# Fitting a nanobody to a Pyrobaculum HEPN domain

A phenylalanine sits on a helix of the HEPN domain-containing protein from Pyrobaculum, offering an aromatic ring amid alanines, leucines and a scattering of charges. That surface is our target, and the binder is a nanobody. Every structure and outcome here is computed rather than measured, so treat each effect as a plausible but untested prediction.

Target sequence: MLDGAASELLKKVSEACRDEAFYRAHRDICIAARLALLNVKGGGVKLRPSLLRLESLSDKKAASYVLREIRREVGPVTDGESLKRAAAALVYRRLAERL

Starting nanobody: QVQLVESGGGSVQAGGSLRLSCAASGSISSFNTVGWFRQAPGKEREGVAALIGVLSLTYYADSVKGRFTVSLDNAKNTVYLQMNSLKPEDTALYYCAAISNRASISVKPESMDYWGQGTQVTVSA

Here is the predicted structure of the unmutated complex.
Amino acid sequence: MLDGAASELLKKVSEACRDEAFYRAHRDICIAARLALLNVKGGGVKLRPSLLRLESLSDKKAASYVLREIRREVGPVTDGESLKRAAAALVYRRLAERL
Amino acid sequence: QVQLVESGGGSVQAGGSLRLSCAASGSISSFNTVGWFRQAPGKEREGVAALIGVLSLTYYADSVKGRFTVSLDNAKNTVYLQMNSLKPEDTALYYCAAISNRASISVKPESMDYWGQGTQVTVSA
Repeated sequence: MLDGAASELLKKVSEACRDEAFYRAHRDICIAARLALLNVKGGGVKLRPSLLRLESLSDKKAASYVLREIRREVGPVTDGESLKRAAAALVYRRLAERL
Repeated sequence: QVQLVESGGGSVQAGGSLRLSCAASGSISSFNTVGWFRQAPGKEREGVAALIGVLSLTYYADSVKGRFTVSLDNAKNTVYLQMNSLKPEDTALYYCAAISNRASISVKPESMDYWGQGTQVTVSA
């Protein structure tokens, strides 16, 4: 089981994702962490790949997975706070599964 | 090139404590994961506790959480496993292991790059 404060863990994951080797090994975690840290406010946030502006096929595939998991929890349109909570939960779940 | 040497194993009565040490020949802070594994007779090697450096996290197996504590002394280049409230089920050969690959966060035995020789812990009823 992972030990650590939730907000501190998310920041440390984000920092680790700046390393290219870590990013490529954990694309889904890193993309979910980016969503968890987005500064998006209000309602009507559409959970589509354009939210992330990704170019590579590997990134788009990981983003599709991440967005599908988040949509399962909060639906295809949500508010910024719900998006951030669901994305953070996905980060923690995927980290725990990688252990 | 990198060597890990365990010490501190021994025999104790149930409820007792032991502290294991893992001394590294290289800078231990350069490893992504450094941790403790154990193998009981007839069982597969399993992760016990680990420091996951890239995430500044600690990992504990459910069976030891609350009883065992992993820690690092950078000045001594040594990782410790403090084992309290020991049970006969904790009897095993304990290993220190490490990953240098910064992309890995696994605590699985097959992911480890370096292994120590092991130190025996025996807990009597």

Residues are numbered sequentially along each chain, not by an antibody scheme. Every mutation is in the nanobody, and each mutant is made from the best design so far. At the start, the nanobody's CDR2 loop lies against target residues including Leu9, Val13 and Phe22, while CDR3 meets the target's Ala21, His26, Arg98 and Leu99.

## 1. p.Leu55Gly

Compare p.Leu55Gly with the starting design: which is predicted to bind more tightly?

Prediction: The starting design.

Leu55 in CDR2 rests against target Val13. Glycine removes that side chain and loosens the backbone, and the mutant has no reliably modelled binding position. Either effect could be responsible. Leucine stays.

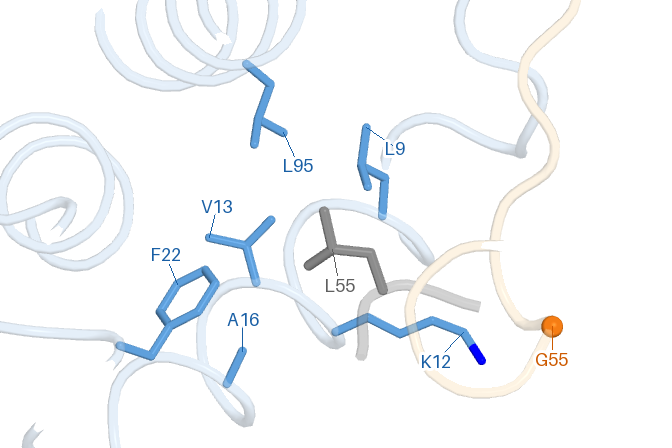
p.Leu55Gly overlaid on the earlier pose, with the old side chain gray, the new residue orange, and target residues including Val13, Phe22 and Leu95 blue. Throughout, dashed lines are the polar contacts of just the one model drawn; only those that persist from model to model count as bonds in the text.

## 2. p.Leu57Gly and p.Lys108Arg

Is p.Leu57Gly with p.Lys108Arg predicted to enhance affinity, reduce it or be neutral?

Prediction: About neutral, and neither mutation is kept.

In CDR2, glycine gives up Leu57's contact with target Leu9. In CDR3, Lys108 only grazes target Glu97 and Leu99, whereas arginine hydrogen-bonds to their backbones and leans on Leu99. Elsewhere, binder Ser56 gains a backbone hydrogen bond to target Lys12, and binder Val54 leaves target Ala16. Gains and losses may cancel.

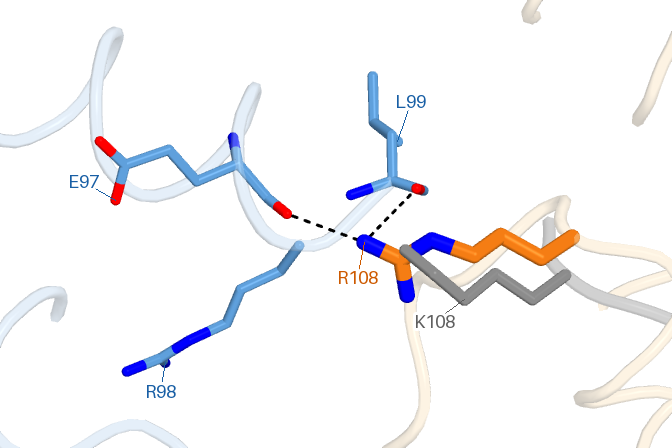
p.Lys108Arg beside target Glu97, Arg98 and Leu99.

## 3. p.Ile52Tyr and p.Arg102Leu

Should we expect p.Ile52Tyr with p.Arg102Leu to boost binding?

Prediction: No, expect a decline.

Ile52 in CDR2 just brushes target Leu99, as Arg102 in CDR3 does target Phe22. With a bulkier ring at one position and a charge gone from the other, the complex becomes uncertain. Such light contacts do not explain the loss, and both mutations are dropped.

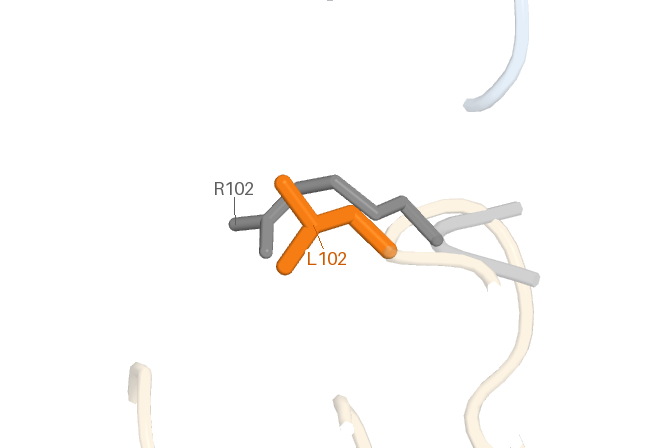
p.Arg102Leu overlaid on the earlier pose, with no target residue near enough to draw.

## 4. p.Arg102Pro and p.Lys108Phe

If a mutant with p.Arg102Pro and p.Lys108Phe were built, would we expect it to outbind the starting design?

Prediction: Probably not; it would fall short.

These CDR3 residues skim the target, Arg102 at Phe22 and Lys108 at Glu97 and Leu99. The mutant cannot be placed with confidence and is set aside. Proline may distort the loop, or the lost positive charges may matter.

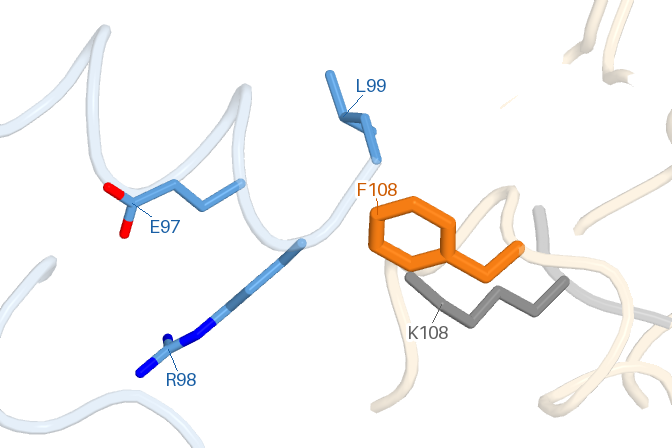
p.Lys108Phe with target Glu97, Arg98 and Leu99.

## 5. p.Leu55Asp

Which is predicted to bind more tightly, p.Leu55Asp or the starting design?

Prediction: The starting design, by a wide margin.

Aspartate puts a negative charge where Leu55 meets target Val13, and no dependable pose emerges. Burying a carboxylate among nonpolar side chains is costly, which probably explains the size of the drop. Leucine remains.

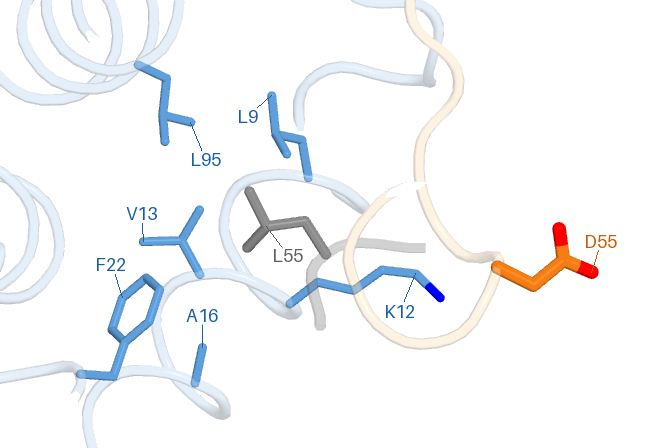
p.Leu55Asp overlaid on the earlier pose, near target Val13, Ala16, Phe22 and Leu95.

## 6. p.Leu55Val

How should we classify the predicted effect of p.Leu55Val: affinity-enhancing, reducing or neutral?

Prediction: Affinity-reducing.

Valine keeps the position nonpolar, yet Leu55's contact with target Val13 again gives way to an uncertain complex, and the mutant is discarded. Hydrophobicity alone seems insufficient. Valine is shorter and branches closer to the backbone, so leucine's reach and shape probably count.

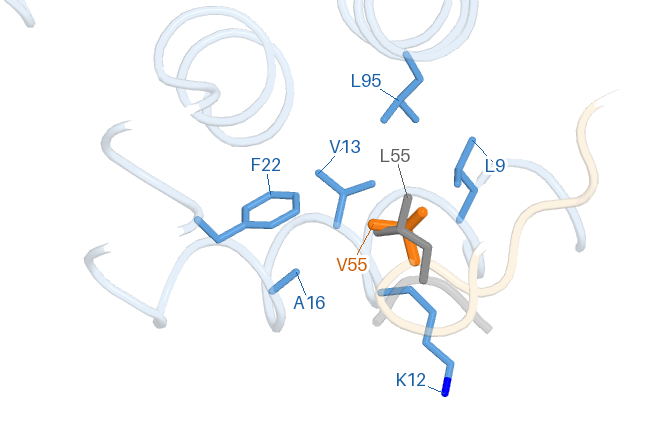
p.Leu55Val among target Val13, Ala16, Phe22 and Leu95.

## 7. p.Leu57Met

Should we expect p.Leu57Met to strengthen binding?

Prediction: Yes, a boost is likely.

Leu57 lies against target Leu9. Methionine keeps that contact and also reaches target Lys12, plausibly because its flexible chain can settle along lysine's hydrocarbon stem. Nearby, binder Leu55 picks up target Phe22, and binder Ser56 trades packing against Lys12 for a backbone hydrogen bond to it. This mutant becomes the best design so far.

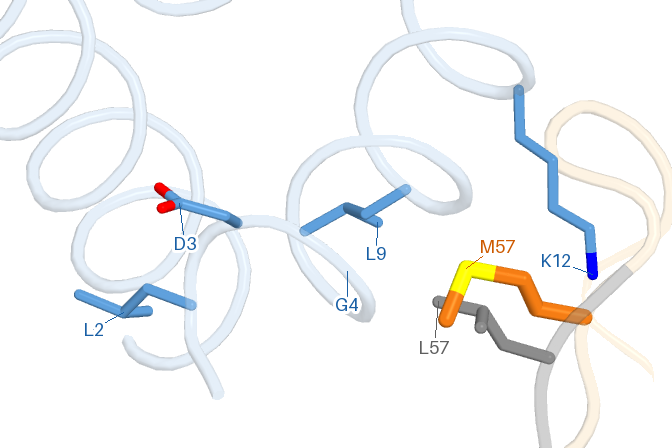
p.Leu57Met with target Leu2, Asp3, Gly4, Leu9 and Lys12.

## 8. p.Val107Phe

If p.Val107Phe were built, would it be expected to beat the best design so far at binding?

Prediction: Probably not; it would trail.

Val107 in CDR3 sits against target Leu99, but phenylalanine only grazes that residue and Arg98. Binder Leu55, Met57 and Lys108 also lose their packing with target Phe22, Lys12 and Leu99, respectively. The larger ring may shift the whole nanobody, and valine stays.

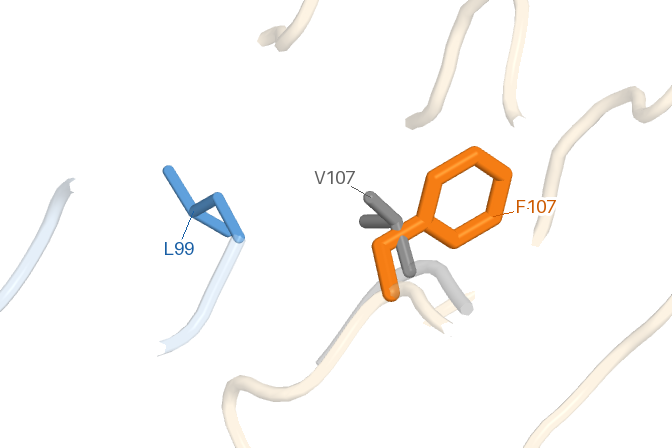
p.Val107Phe next to target Leu99.

## 9. p.Val54Ile and p.Tyr59His

Compare p.Val54Ile plus p.Tyr59His with the best design so far: which should bind more tightly?

Prediction: The mutant, and both CDR2 mutations carry forward.

In the current design, Val54 contacts only Phe22 on the target. Isoleucine, a carbon larger, spans target Ala16, Asp19 and Phe22. Tyr59 by now has no lasting target contact, and histidine merely brushes target Leu99. Fuller packing at 54 is the likelier explanation, though this mutant does not separate the two changes.

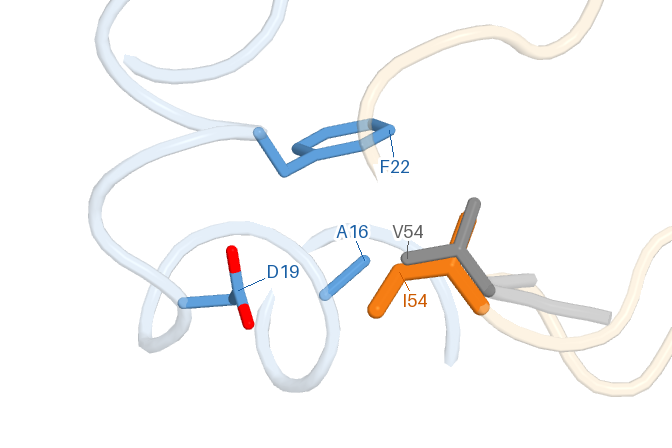
p.Val54Ile with target Ala16, Asp19 and Phe22.

## 10. p.Leu55Glu and p.Ser106Arg

Is p.Leu55Glu with p.Ser106Arg predicted to be affinity-enhancing, reducing or neutral?

Prediction: Strongly affinity-reducing.

Leu55 now nestles among target Val13, Phe22 and Leu95, while Ser106 in CDR3 lightly touches target Arg98 and Leu99. The mutant finds no convincing placement and is dropped. Glutamate brings charge to an oily patch, and arginine may be repelled by target Arg98, so either could contribute.

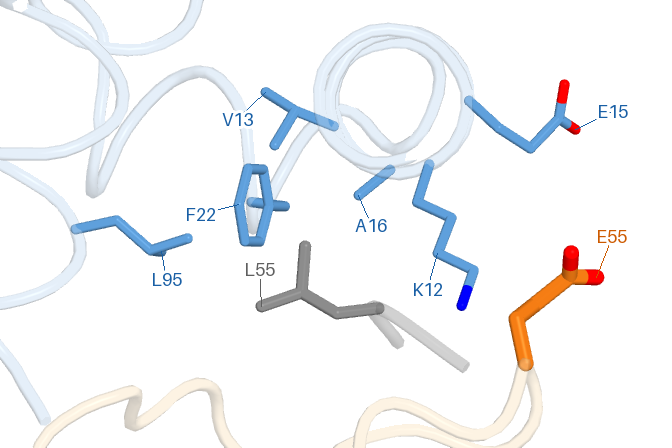
p.Leu55Glu overlaid on the earlier pose, near target Val13, Glu15, Phe22 and Leu95.

## 11. p.Ser56Glu and p.Ala103Leu

Should we expect a binding boost from p.Ser56Glu with p.Ala103Leu?

Prediction: No, expect a steep decline.

Binder Ser56 makes a backbone hydrogen bond to target Lys12. Ala103 in CDR3 makes one to target His26 while touching target Ala21. The mutant's pose is unresolved. Leucine may be too large for so close an approach, but glutamate could share the blame. Neither is kept.

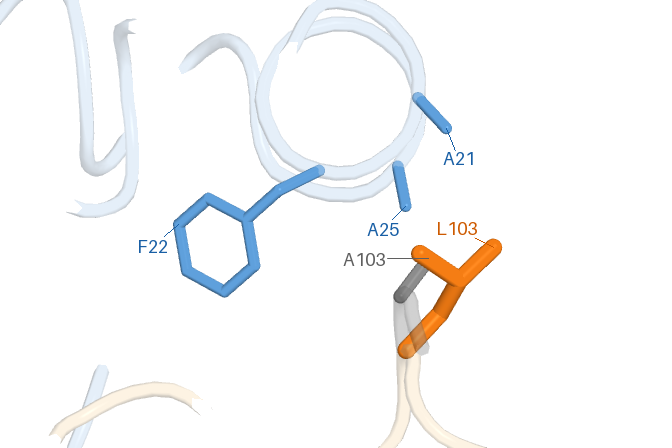
p.Ala103Leu facing target Ala21, Phe22 and Ala25.

## 12. p.Met57Val

Assuming p.Met57Val were made, would we expect it to outbind the best design so far?

Prediction: Probably not; it would fall behind.

Met57 lies against target Leu9 and Lys12, and valine scarcely reaches either. Its short, branched side chain appears unable to bridge that stretch of helix. Methionine stays.

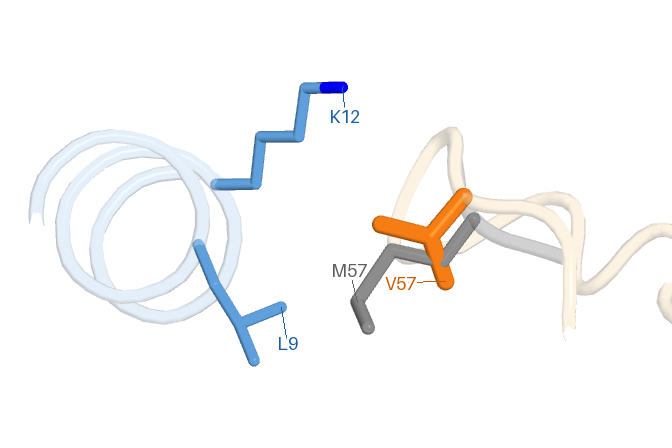
p.Met57Val beside target Leu9 and Lys12.

## 13. p.Phe31Asn and p.Ser56Lys

Which is predicted to bind more tightly, p.Phe31Asn with p.Ser56Lys or the best design so far?

Prediction: The mutant, so both mutations are adopted.

Position 31 in CDR1 has no consistent target contact as either phenylalanine or asparagine. Binder Lys56 makes the same backbone hydrogen bond to target Lys12 that serine does. The contacts do not explain this gain, and neither mutation can claim it alone.

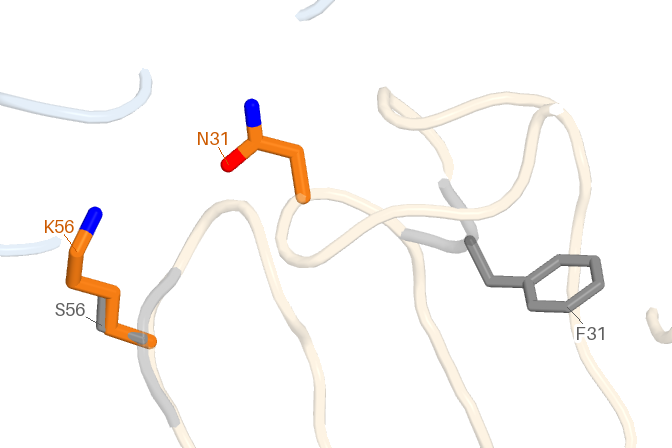
p.Ser56Lys and p.Phe31Asn, with no target residue close enough to draw.

## 14. p.Leu55Asp and p.Lys108Leu

Where does p.Leu55Asp with p.Lys108Leu fall in predicted affinity: enhanced, reduced or unchanged?

Prediction: Greatly reduced.

Binder Leu55 contacts target Val13 and Phe22, and binder Lys108 now rests on target Leu99. Replacing both leaves no trustworthy complex, and the pair is rejected. Aspartate alone causes a large drop in mutant 5, so this says little about leucine at 108.

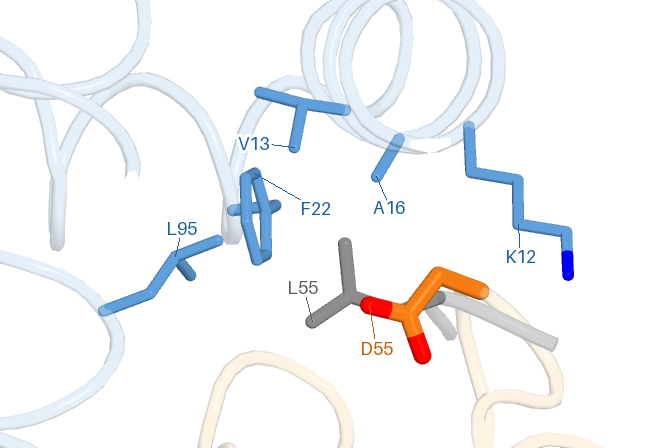
p.Leu55Asp overlaid on the earlier pose, with target Lys12, Val13, Ala16, Phe22 and Leu95.

## 15. p.Thr33Ser and p.Met57Arg

Should we expect p.Thr33Ser with p.Met57Arg to improve binding?

Prediction: No, expect a large decline.

Position 33 in CDR1 makes no steady contact either way. Met57 here touches target Leu9, while arginine touches both Leu9 and Lys12, and binder Lys56 also gains packing against Lys12. More contact need not be more favorable: arginine may pay for placing its charge beside a leucine and a positive lysine. The serine's share is unknown, and both mutations are dropped.

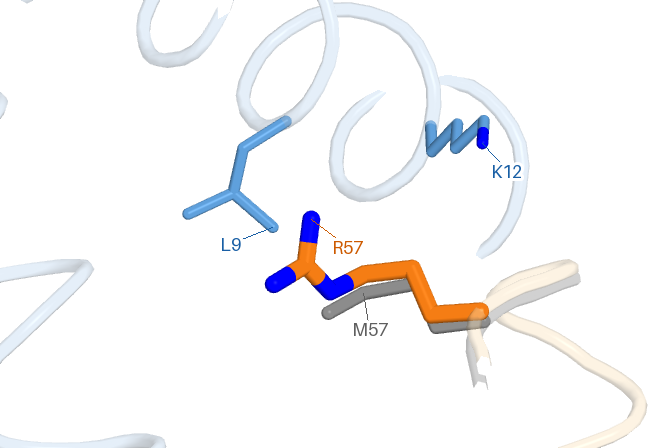
p.Met57Arg alongside target Leu9 and Lys12.

## 16. p.Ile54Val and p.Lys56Ser

If p.Ile54Val with p.Lys56Ser were built, would it be expected to bind better than the best design so far?

Prediction: Probably not; it would fall far short.

Both mutations restore starting residues. Valine keeps target Phe22 but loses Ile54's contacts with target Ala16 and Asp19, while serine preserves the backbone hydrogen bond to target Lys12. Binder Asn31 and His59 are still present, which suggests that Ile54, Lys56 or both matter considerably. Both stay.

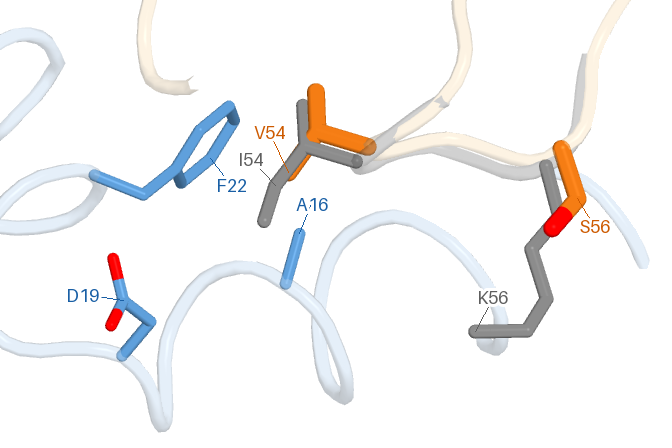
p.Ile54Val and p.Lys56Ser, with target Ala16, Asp19 and Phe22.

## What this target wants

The best design overall is mutant 13, carrying p.Phe31Asn, p.Val54Ile, p.Ser56Lys, p.Leu57Met and p.Tyr59His. It is predicted to be far better than the start, and its interface is confidently modelled.

Final nanobody: QVQLVESGGGSVQAGGSLRLSCAASGSISSNNTVGWFRQAPGKEREGVAALIGILKMTHYADSVKGRFTVSLDNAKNTVYLQMNSLKPEDTALYYCAAISNRASISVKPESMDYWGQGTQVTVSA

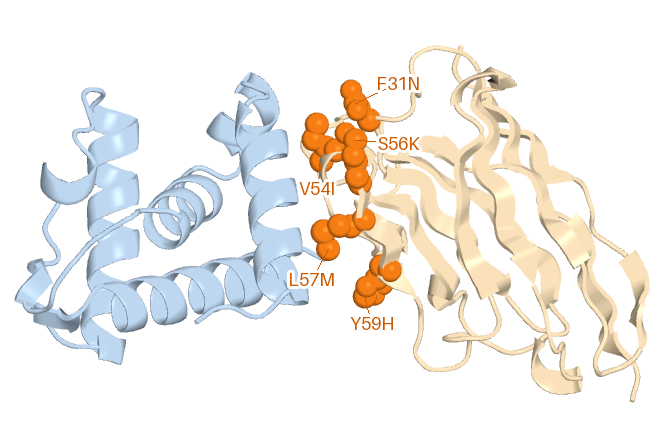
The final complex, with the target pale blue, the binder pale orange, and side chains that differ from the start as orange spheres.

The predictions favor nonpolar CDR2 side chains with enough reach: Ile54 across target Ala16, Asp19 and Phe22, Leu55 against Val13 and Phe22, and Met57 on Leu9. Binder Lys56 adds a backbone hydrogen bond to target Lys12. The evidence is clearest for Leu55 and Met57, since Ile54 and Lys56 are only tested alongside other changes.

In CDR3, the favored design keeps a small Ala103 against target Ala21 and Phe22, with a backbone hydrogen bond to His26. Binder Arg102 forms a salt bridge with target Asp19, Ile105 lies on target His26 and Arg98, and Val107 and Lys108 cover target Leu99.

On the binder, the predictions argue against shrinking Leu55, shortening Met57 to valine or putting phenylalanine at 107. Paired mutations also cast doubt on arginine at 57, bulk at 103 and replacing Arg102. Above all, they favor keeping negative charge out of position 55.